Reading the interface between a nanobody and an acylphosphatase

The starting design is a nanobody modelled against an acylphosphatase from Lachnospiraceae. Residues are numbered sequentially along each chain, without an antibody numbering scheme. All structures and changes in binding described here come from computation, and none has been checked by experiment.

Target: MNKKIRRRFCFKGHVQGVGFRYKTYYLAQKYNVTGWVQNEFDGSVTSEVQGDEVSVDLILQALFNDRYIRIDDMETKALPLEENERGFAMRN

Starting nanobody: DVQLVESGGGVVQPGGSLRLSCVASGYTFSIYIMGWYRQAPGKEREKVAHITRNGYTSYADSAKGRFTISRDESKNTVYLQMNSLRPEDTAAYYCRATGSPRSGEYWGQGTLVTVSS

The two are predicted to dock like this:
């Protein structure tokens, strides 16, 4: 039985200017997860994703398999659920 | 979940070589990045090298040109070939995997590498 989880990710590599945030947003709609994705000044992309474990994993698989996105490293952190979160936001 | 088991550590003289192995078992299809970190006495743990599912490698400056990371997908095994070893490479070497969103990251128990005369 899949458990609802929340994770913060920091993606490093060729992850800005390659449609990363738009793809994450699209995948979030597809797999019905909430959270946000954001470019950072150091060239990384940070995201928080909340949904069932399988849905979050499917998003990661699609990002790692993308033709234009090159993820060289990914840091993860488990977070408490956000009870009132709705939707998925593309931030700066 | 995923378990990581390192092997291949030992004592070698300066200029020598060692090959570290890390075998992953469990839900390995959810592993996206595997690699090696090390921690010398009195120092913070530092990245040495890692390899992504798609074969992209990354090395710390201290490892470039001397160490090579590789992956054998048929055995879920990652290797670190360490050549031209120096006393400053003496450390505990830890395998790390970044995997399933539920667990986040996995670490092995470590293997000791000692480079001394």
């Amino acid at each position: 039985m899949n458990k609802k989880i929340r994770r913060r990710f920091c993606f490093k590599g060729h992850v800005q200017g390659v449609g990363f945030r738009y793809k994450t947003y699209y995948l979030a709609q597809k797999y019905n997860v909430t959270g946000w994705v954001q470019n950072e000044f150091d060239g990384s992309v940070t995201s928080e994703v909340q949904g069932d474990e399988v849905s979050v994993d499917l998003i990661l698989q699609a990002l790692f398999n993308d033709r234009y996105i090159r993820i060289d490293d990914m840091e993860t952190k488990a977070l408490p659920l956000e009870e009132n979160e709705r939707g998925f936001a593309m931030r700066n | 979940d995923v378990q990581l088991v390192e092997s291949g550590g030992g004592v070698v003289q300066p200029g020598g070589s060692l090959r570290l192995s890390c075998v992953a078992s469990g839900y390995t299809f959810s592993i996206y990045i595997m690699g090696w970190y090390r921690q010398a006495p009195g120092k913070e743990r530092e990245k040495v090298a890692h390899i992504t599912r798609n074969g992209y490698t990354s090395y710390a400056d201290s490892a470039k040109g001397r160490f090579t990371i590789s992956r054998d997908e048929s055995k879920n095994t990652v290797y670190l070939q360490m050549n031209s070893l120096r006393p400053e490479d003496t450390a505990a070497y830890y395998c790390r995997a970044t995997g399933s969103p539920r667990s986040g990251e996995y670490w092995g128990q470590g293997t000791l590498v000692t480079v001394s005369s």

The nanobody sits across a target helix and a neighboring strand. In its CDR1, Y32 hydrogen-bonds to the side chain and backbone of target D57 and lies against L60, Q61 and F64, while I33 touches F64, D73 and M74. In CDR2, H50 and T52 meet target D72, N54 bonds to the backbone of F64, and Y56 rests on R70. In CDR3, T98 touches target M74 and R102 forms a salt bridge with E53. Each step is compared with the reference, the best design so far, which is initially this one.

The first step combines Y32H and I33Y in CDR1, and predicted affinity falls sharply. The variant has no reliable modelled placement. Histidine may be too short to reach target D57 as tyrosine does, and a ring at position 33 may crowd F64 and M74, but the effects cannot be separated.

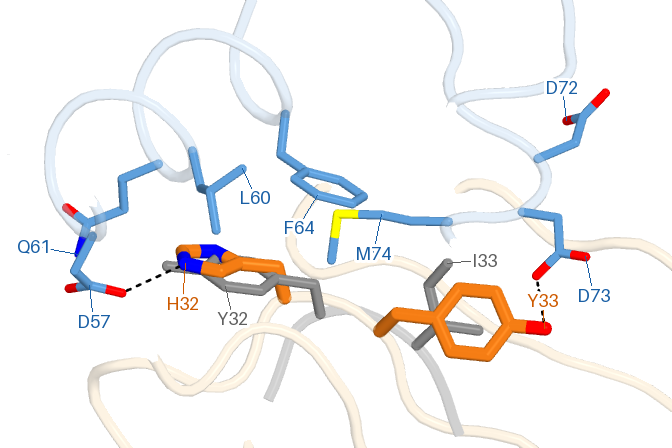
Y32H and I33Y near target D57, F64 and M74, with old side chains gray, new ones orange and target residues blue. The close-ups each come from a single predicted structure, whose polar contacts are dashed; a bond that most other predictions lack is treated as absent in the text.

In CDR2, H50S, T52R and T57V together rank far worse, again without a trustworthy pose. In the reference, H50 bonds to the backbone of target D72 and touches D73, T52 lies against D72, and T57 has no steady partner. Arginine might seem suited to these aspartates, but its bulk, or the loss of histidine, could outweigh any attraction.

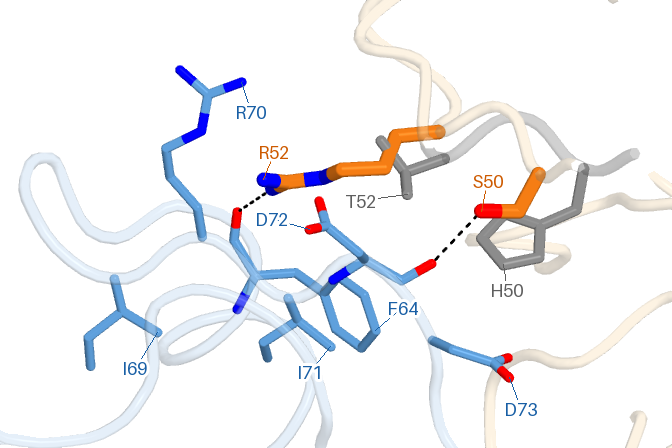
T52R and H50S beside target D72 and D73.

Y56W leaves predicted affinity essentially unchanged. Tryptophan rests on target R70 just as tyrosine does. Either aromatic face can accommodate an arginine, and the larger ring finds no new partner. The reference keeps tyrosine.

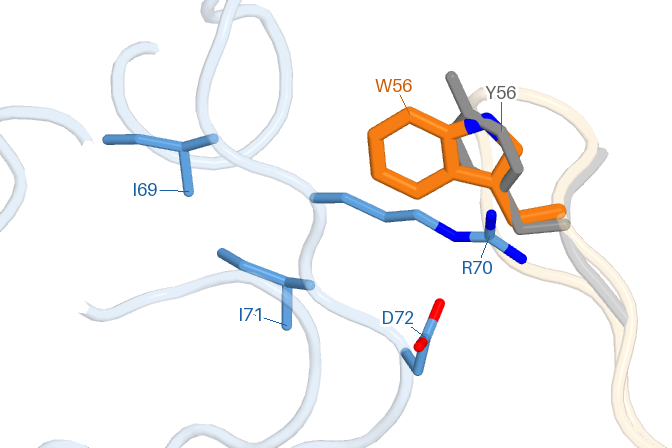
Y56W beside target R70.

With T98I in CDR3, predicted affinity rises greatly. Threonine touches only target M74, whereas isoleucine reaches both M74 and T76. Both side chains branch at the beta carbon, but isoleucine is longer and nonpolar, so it probably covers this part of the strand better. Although binder I33 loses its contact with F64, the variant becomes the reference.

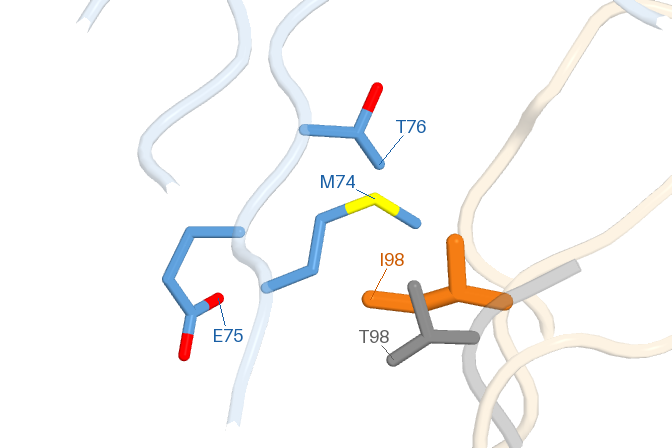
T98I along target M74, E75 and T76.

The combination Y32V, Y56E and E105Y is expected to hurt badly. No dependable pose emerges. Valine lacks the ring and hydroxyl that Y32 presents to the target helix, a plausible cause, though the ring facing R70 and the charge near E75 are removed too.

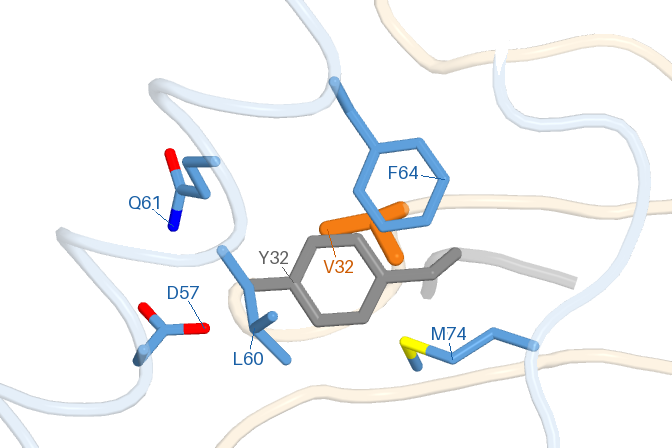
Y32V facing target D57, L60, Q61 and F64.

On its own, E105Q ranks worse. Binder E105 lies near the like charge of target E75, so neutralizing it might be expected to relieve repulsion. Glutamine, however, finds no steady partner, and contacts shift elsewhere: binder I33 leaves M74 for F64 and D72, and T52 leaves D72. These shifts do not clearly explain the loss.

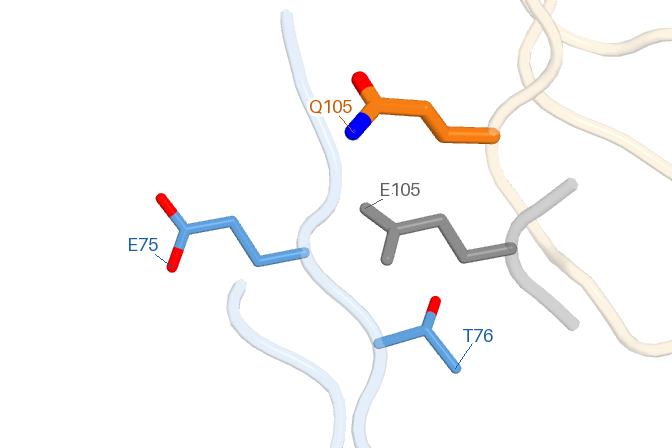
E105Q near target E75 and T76.

When S30G, Y32M and G104H are made together, predicted affinity falls steeply. Methionine still lies against target L60, Q61 and F64 but makes no hydrogen bond to D57. Glycine gives up the bond from S30 to target Q61, H104 only grazes R7 and T76, and binder I98 slips off T76. Lost polar contacts with the helix probably contribute.

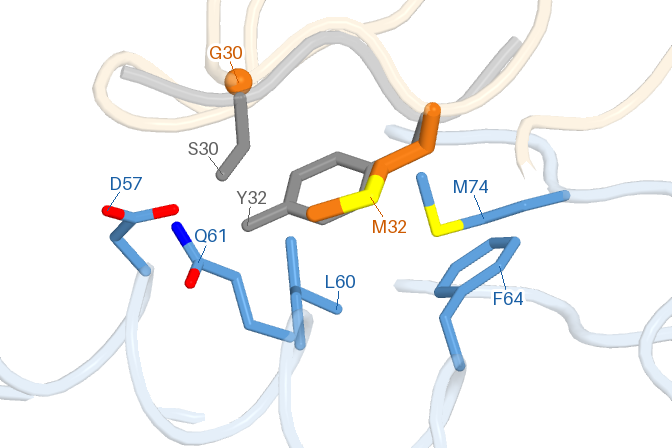
Y32M and S30G beside target D57, Q61 and F64.

Y32L alone is expected to hurt. Leucine keeps contact with target L60 and F64 but loses Q61, M74 and the hydrogen bonds to D57. New salt bridges from binder K47 and R96 to target D73 do not compensate. This isolated substitution suggests that hydrophobicity is insufficient here, and that tyrosine's reach and hydroxyl matter.

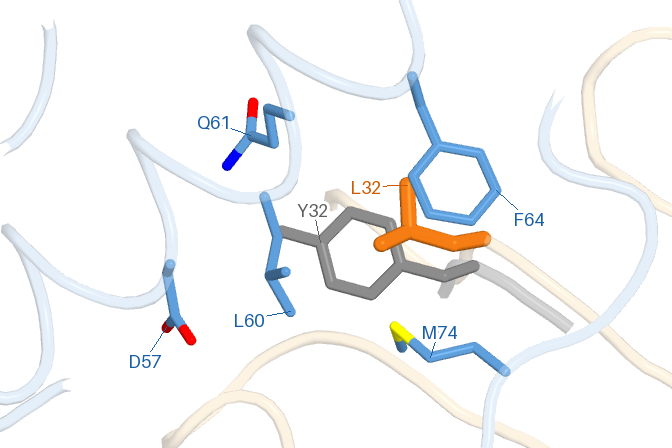
Y32L among target D57, L60, Q61, F64 and M74.

Pairing I33V with R102G ranks better. Valine keeps target M74 and lets go of D73. In the reference, R102 touches target I5 and E53 and bonds through its backbone to R7, but also brings its positive charge near that arginine. Glycine removes this charge and makes a backbone bond to E53. Meanwhile, binder S100 gains a backbone bond to R7, Y32 gains one to the backbone of Q61, and S103 loses its hold on F9 and T76. Less repulsion and a resettled loop may explain the gain, though neither substitution is tested alone. Both enter the reference.

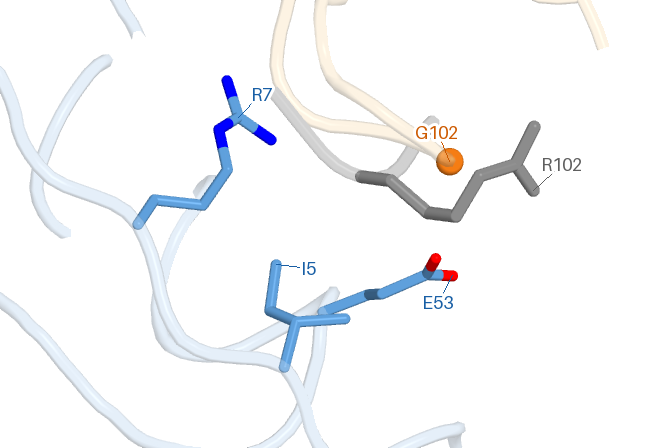
R102G near target I5, R7 and E53.

Y32K with T52K ranks far worse. The complex cannot be modelled with confidence. Lysines might appear to complement target D57 and D72, but position 32 also faces the nonpolar L60, F64 and M74, where burying a charge is likely to be costly.

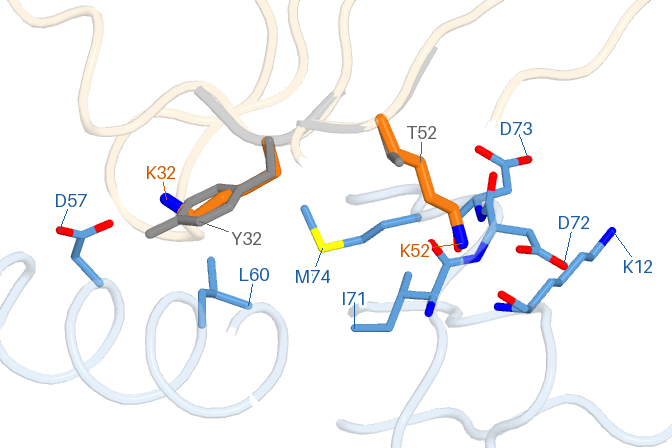
Y32K and T52K, laid onto the earlier design's pose, near target D57, L60 and D72.

Predicted affinity falls with I98K. Lysine forms salt bridges with target D73 and E75, touches M74 and bonds to its backbone, yet gives up isoleucine's packing against E75 and T76. Exposed salt bridges compete with water and often yield little. Together with T98I, this suggests that nonpolar coverage is worth more here than additional polar contacts.

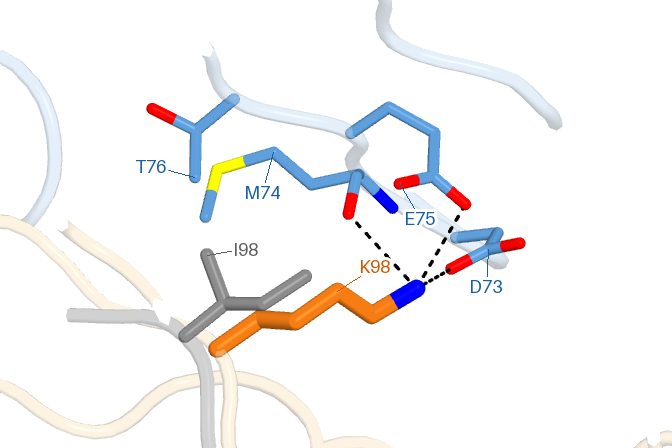
I98K beside target D73, M74, E75 and T76.

Y56R is expected to hurt. Arginine still touches target R70 and adds a salt bridge to D72, but it places like charges together where tyrosine and tryptophan offer a neutral ring. Farther away, binder Y32 loses its bond to the D57 side chain, and CDR3 trades the S100 bond to R7 for backbone bonds to D57. Either the repulsion or this rearrangement could be responsible.

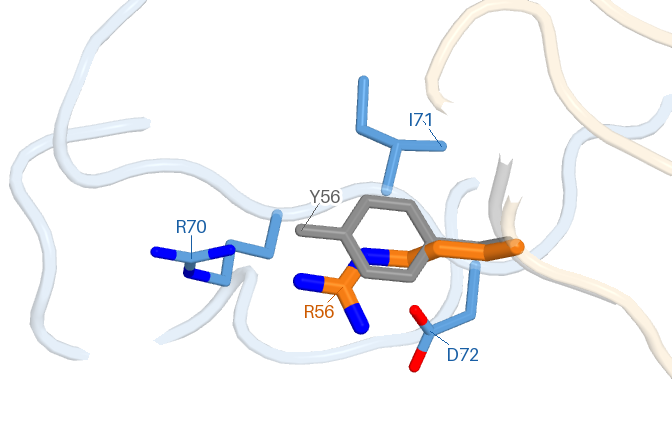
Y56R near target R70, I71 and D72.

With F29Y, G99S and S100A together, predicted affinity rises. Binder F29 merely brushes target D57, whereas tyrosine lies against E53, V54 and D57. Positions 99 and 100 keep their backbone bonds to R7, and alanine still touches D57 despite losing serine's hydrogen bond to it. Binder P101 gains contact with E53, while I98 loses E75. Broader coverage of the helix is a reasonable explanation, but the credit belongs to the group, which is carried into the reference.

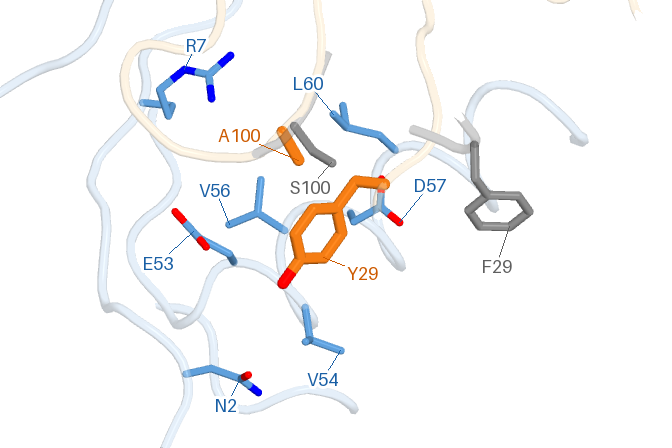
S100A and F29Y near target R7, E53, V54 and D57.

The set S30G, N54L and G104R ranks far worse. The pose shifts, and binder Y29 comes away from target E53, V54 and D57. Glycine loses serine's light touch on the helix, leucine cannot make asparagine's hydrogen bond to the F64 backbone, and R104 approaches the like charge of target K3. Any of these could unsettle the fit.

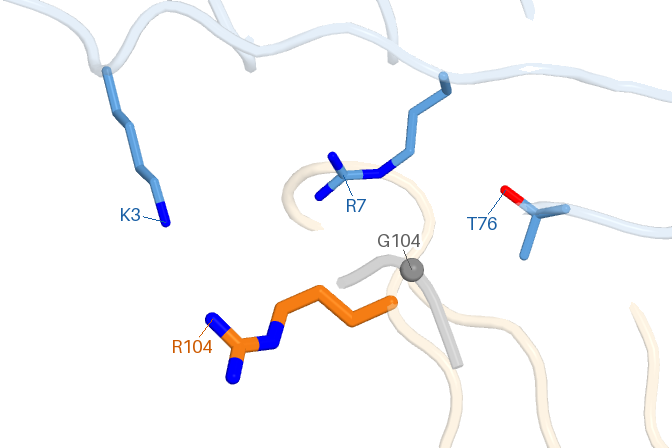
G104R near target K3, R7 and T76.

Y32E, S103A and E105Q are expected to hurt severely. The variant has no credible pose. In the reference, S103 and E105 have little or no target contact, so suspicion falls on position 32, where glutamate would face both the acidic D57 and a nonpolar patch. E105Q, however, already ranks worse alone in an earlier background.

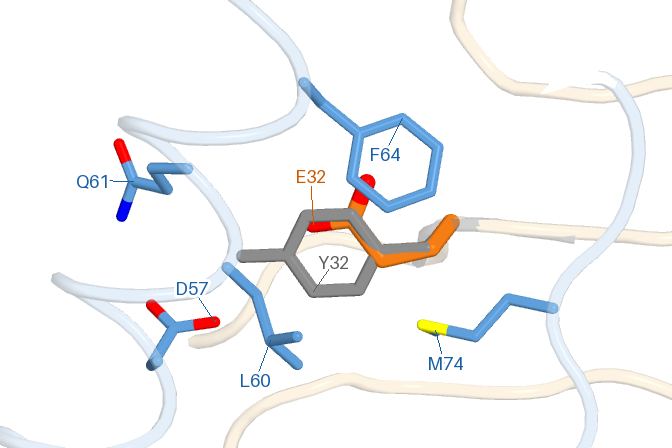
Y32E, laid onto the earlier design's pose, near target D57, L60 and F64.

Predicted affinity falls a long way with Y32N, A100L and S103N. Of tyrosine's partners, asparagine retains only target F64. L100 still touches D57 but loses the backbone bond to R7, and the bonds from binder S99 to R7 and G102 to E53 also disappear. N103 gains a backbone bond to T76. Both the CDR1 contact with the helix and the CDR3 backbone network seem to suffer.

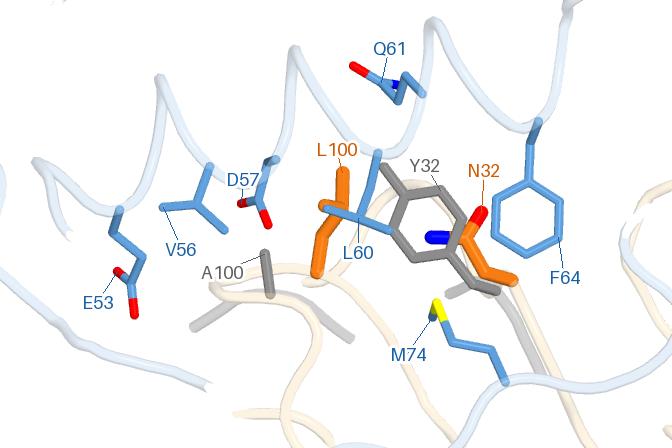
Y32N and A100L along target E53, D57, L60 and F64.

The best design overall is the reference carrying F29Y, I33V, T98I, G99S, S100A and R102G. It ranks far better than the start, and its interface is predicted with confidence.

Final nanobody: DVQLVESGGGVVQPGGSLRLSCVASGYTYSIYVMGWYRQAPGKEREKVAHITRNGYTSYADSAKGRFTISRDESKNTVYLQMNSLRPEDTAAYYCRAISAPGSGEYWGQGTLVTVSS

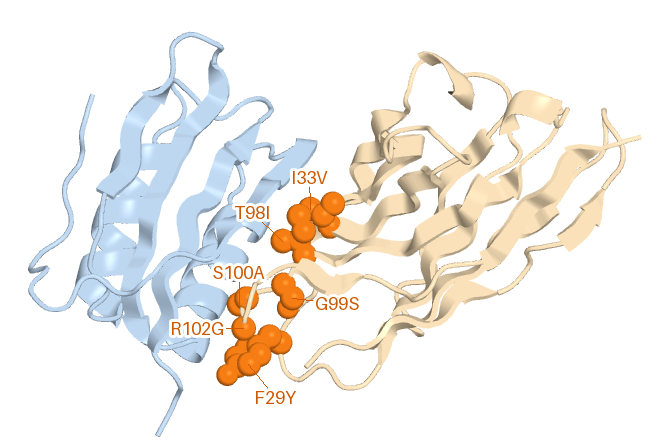
The final complex, with the target pale blue, the binder pale orange and side chains that differ from the start as orange spheres.

Against this target, the predictions favor tyrosine at binder position 32, bonding to D57 while covering L60, Q61, F64 and M74. Every variant replacing it ranks lower, although only leucine is tested alone. They also favor nonpolar isoleucine at 98, over target M74 and T76, and an aromatic ring at 56, against R70. With support only from combined substitutions, they favor tyrosine at 29 along the helix, small residues at 99, 100 and 102 whose backbones bond to R7 and E53, and keeping H50, T52 and N54 beside D72 and F64.

The predictions argue against positive charges near target K3, R7 and R70, against neutralizing binder E105, and against trading a well-fitted ring or nonpolar side chain for a salt bridge simply because an acidic residue lies nearby.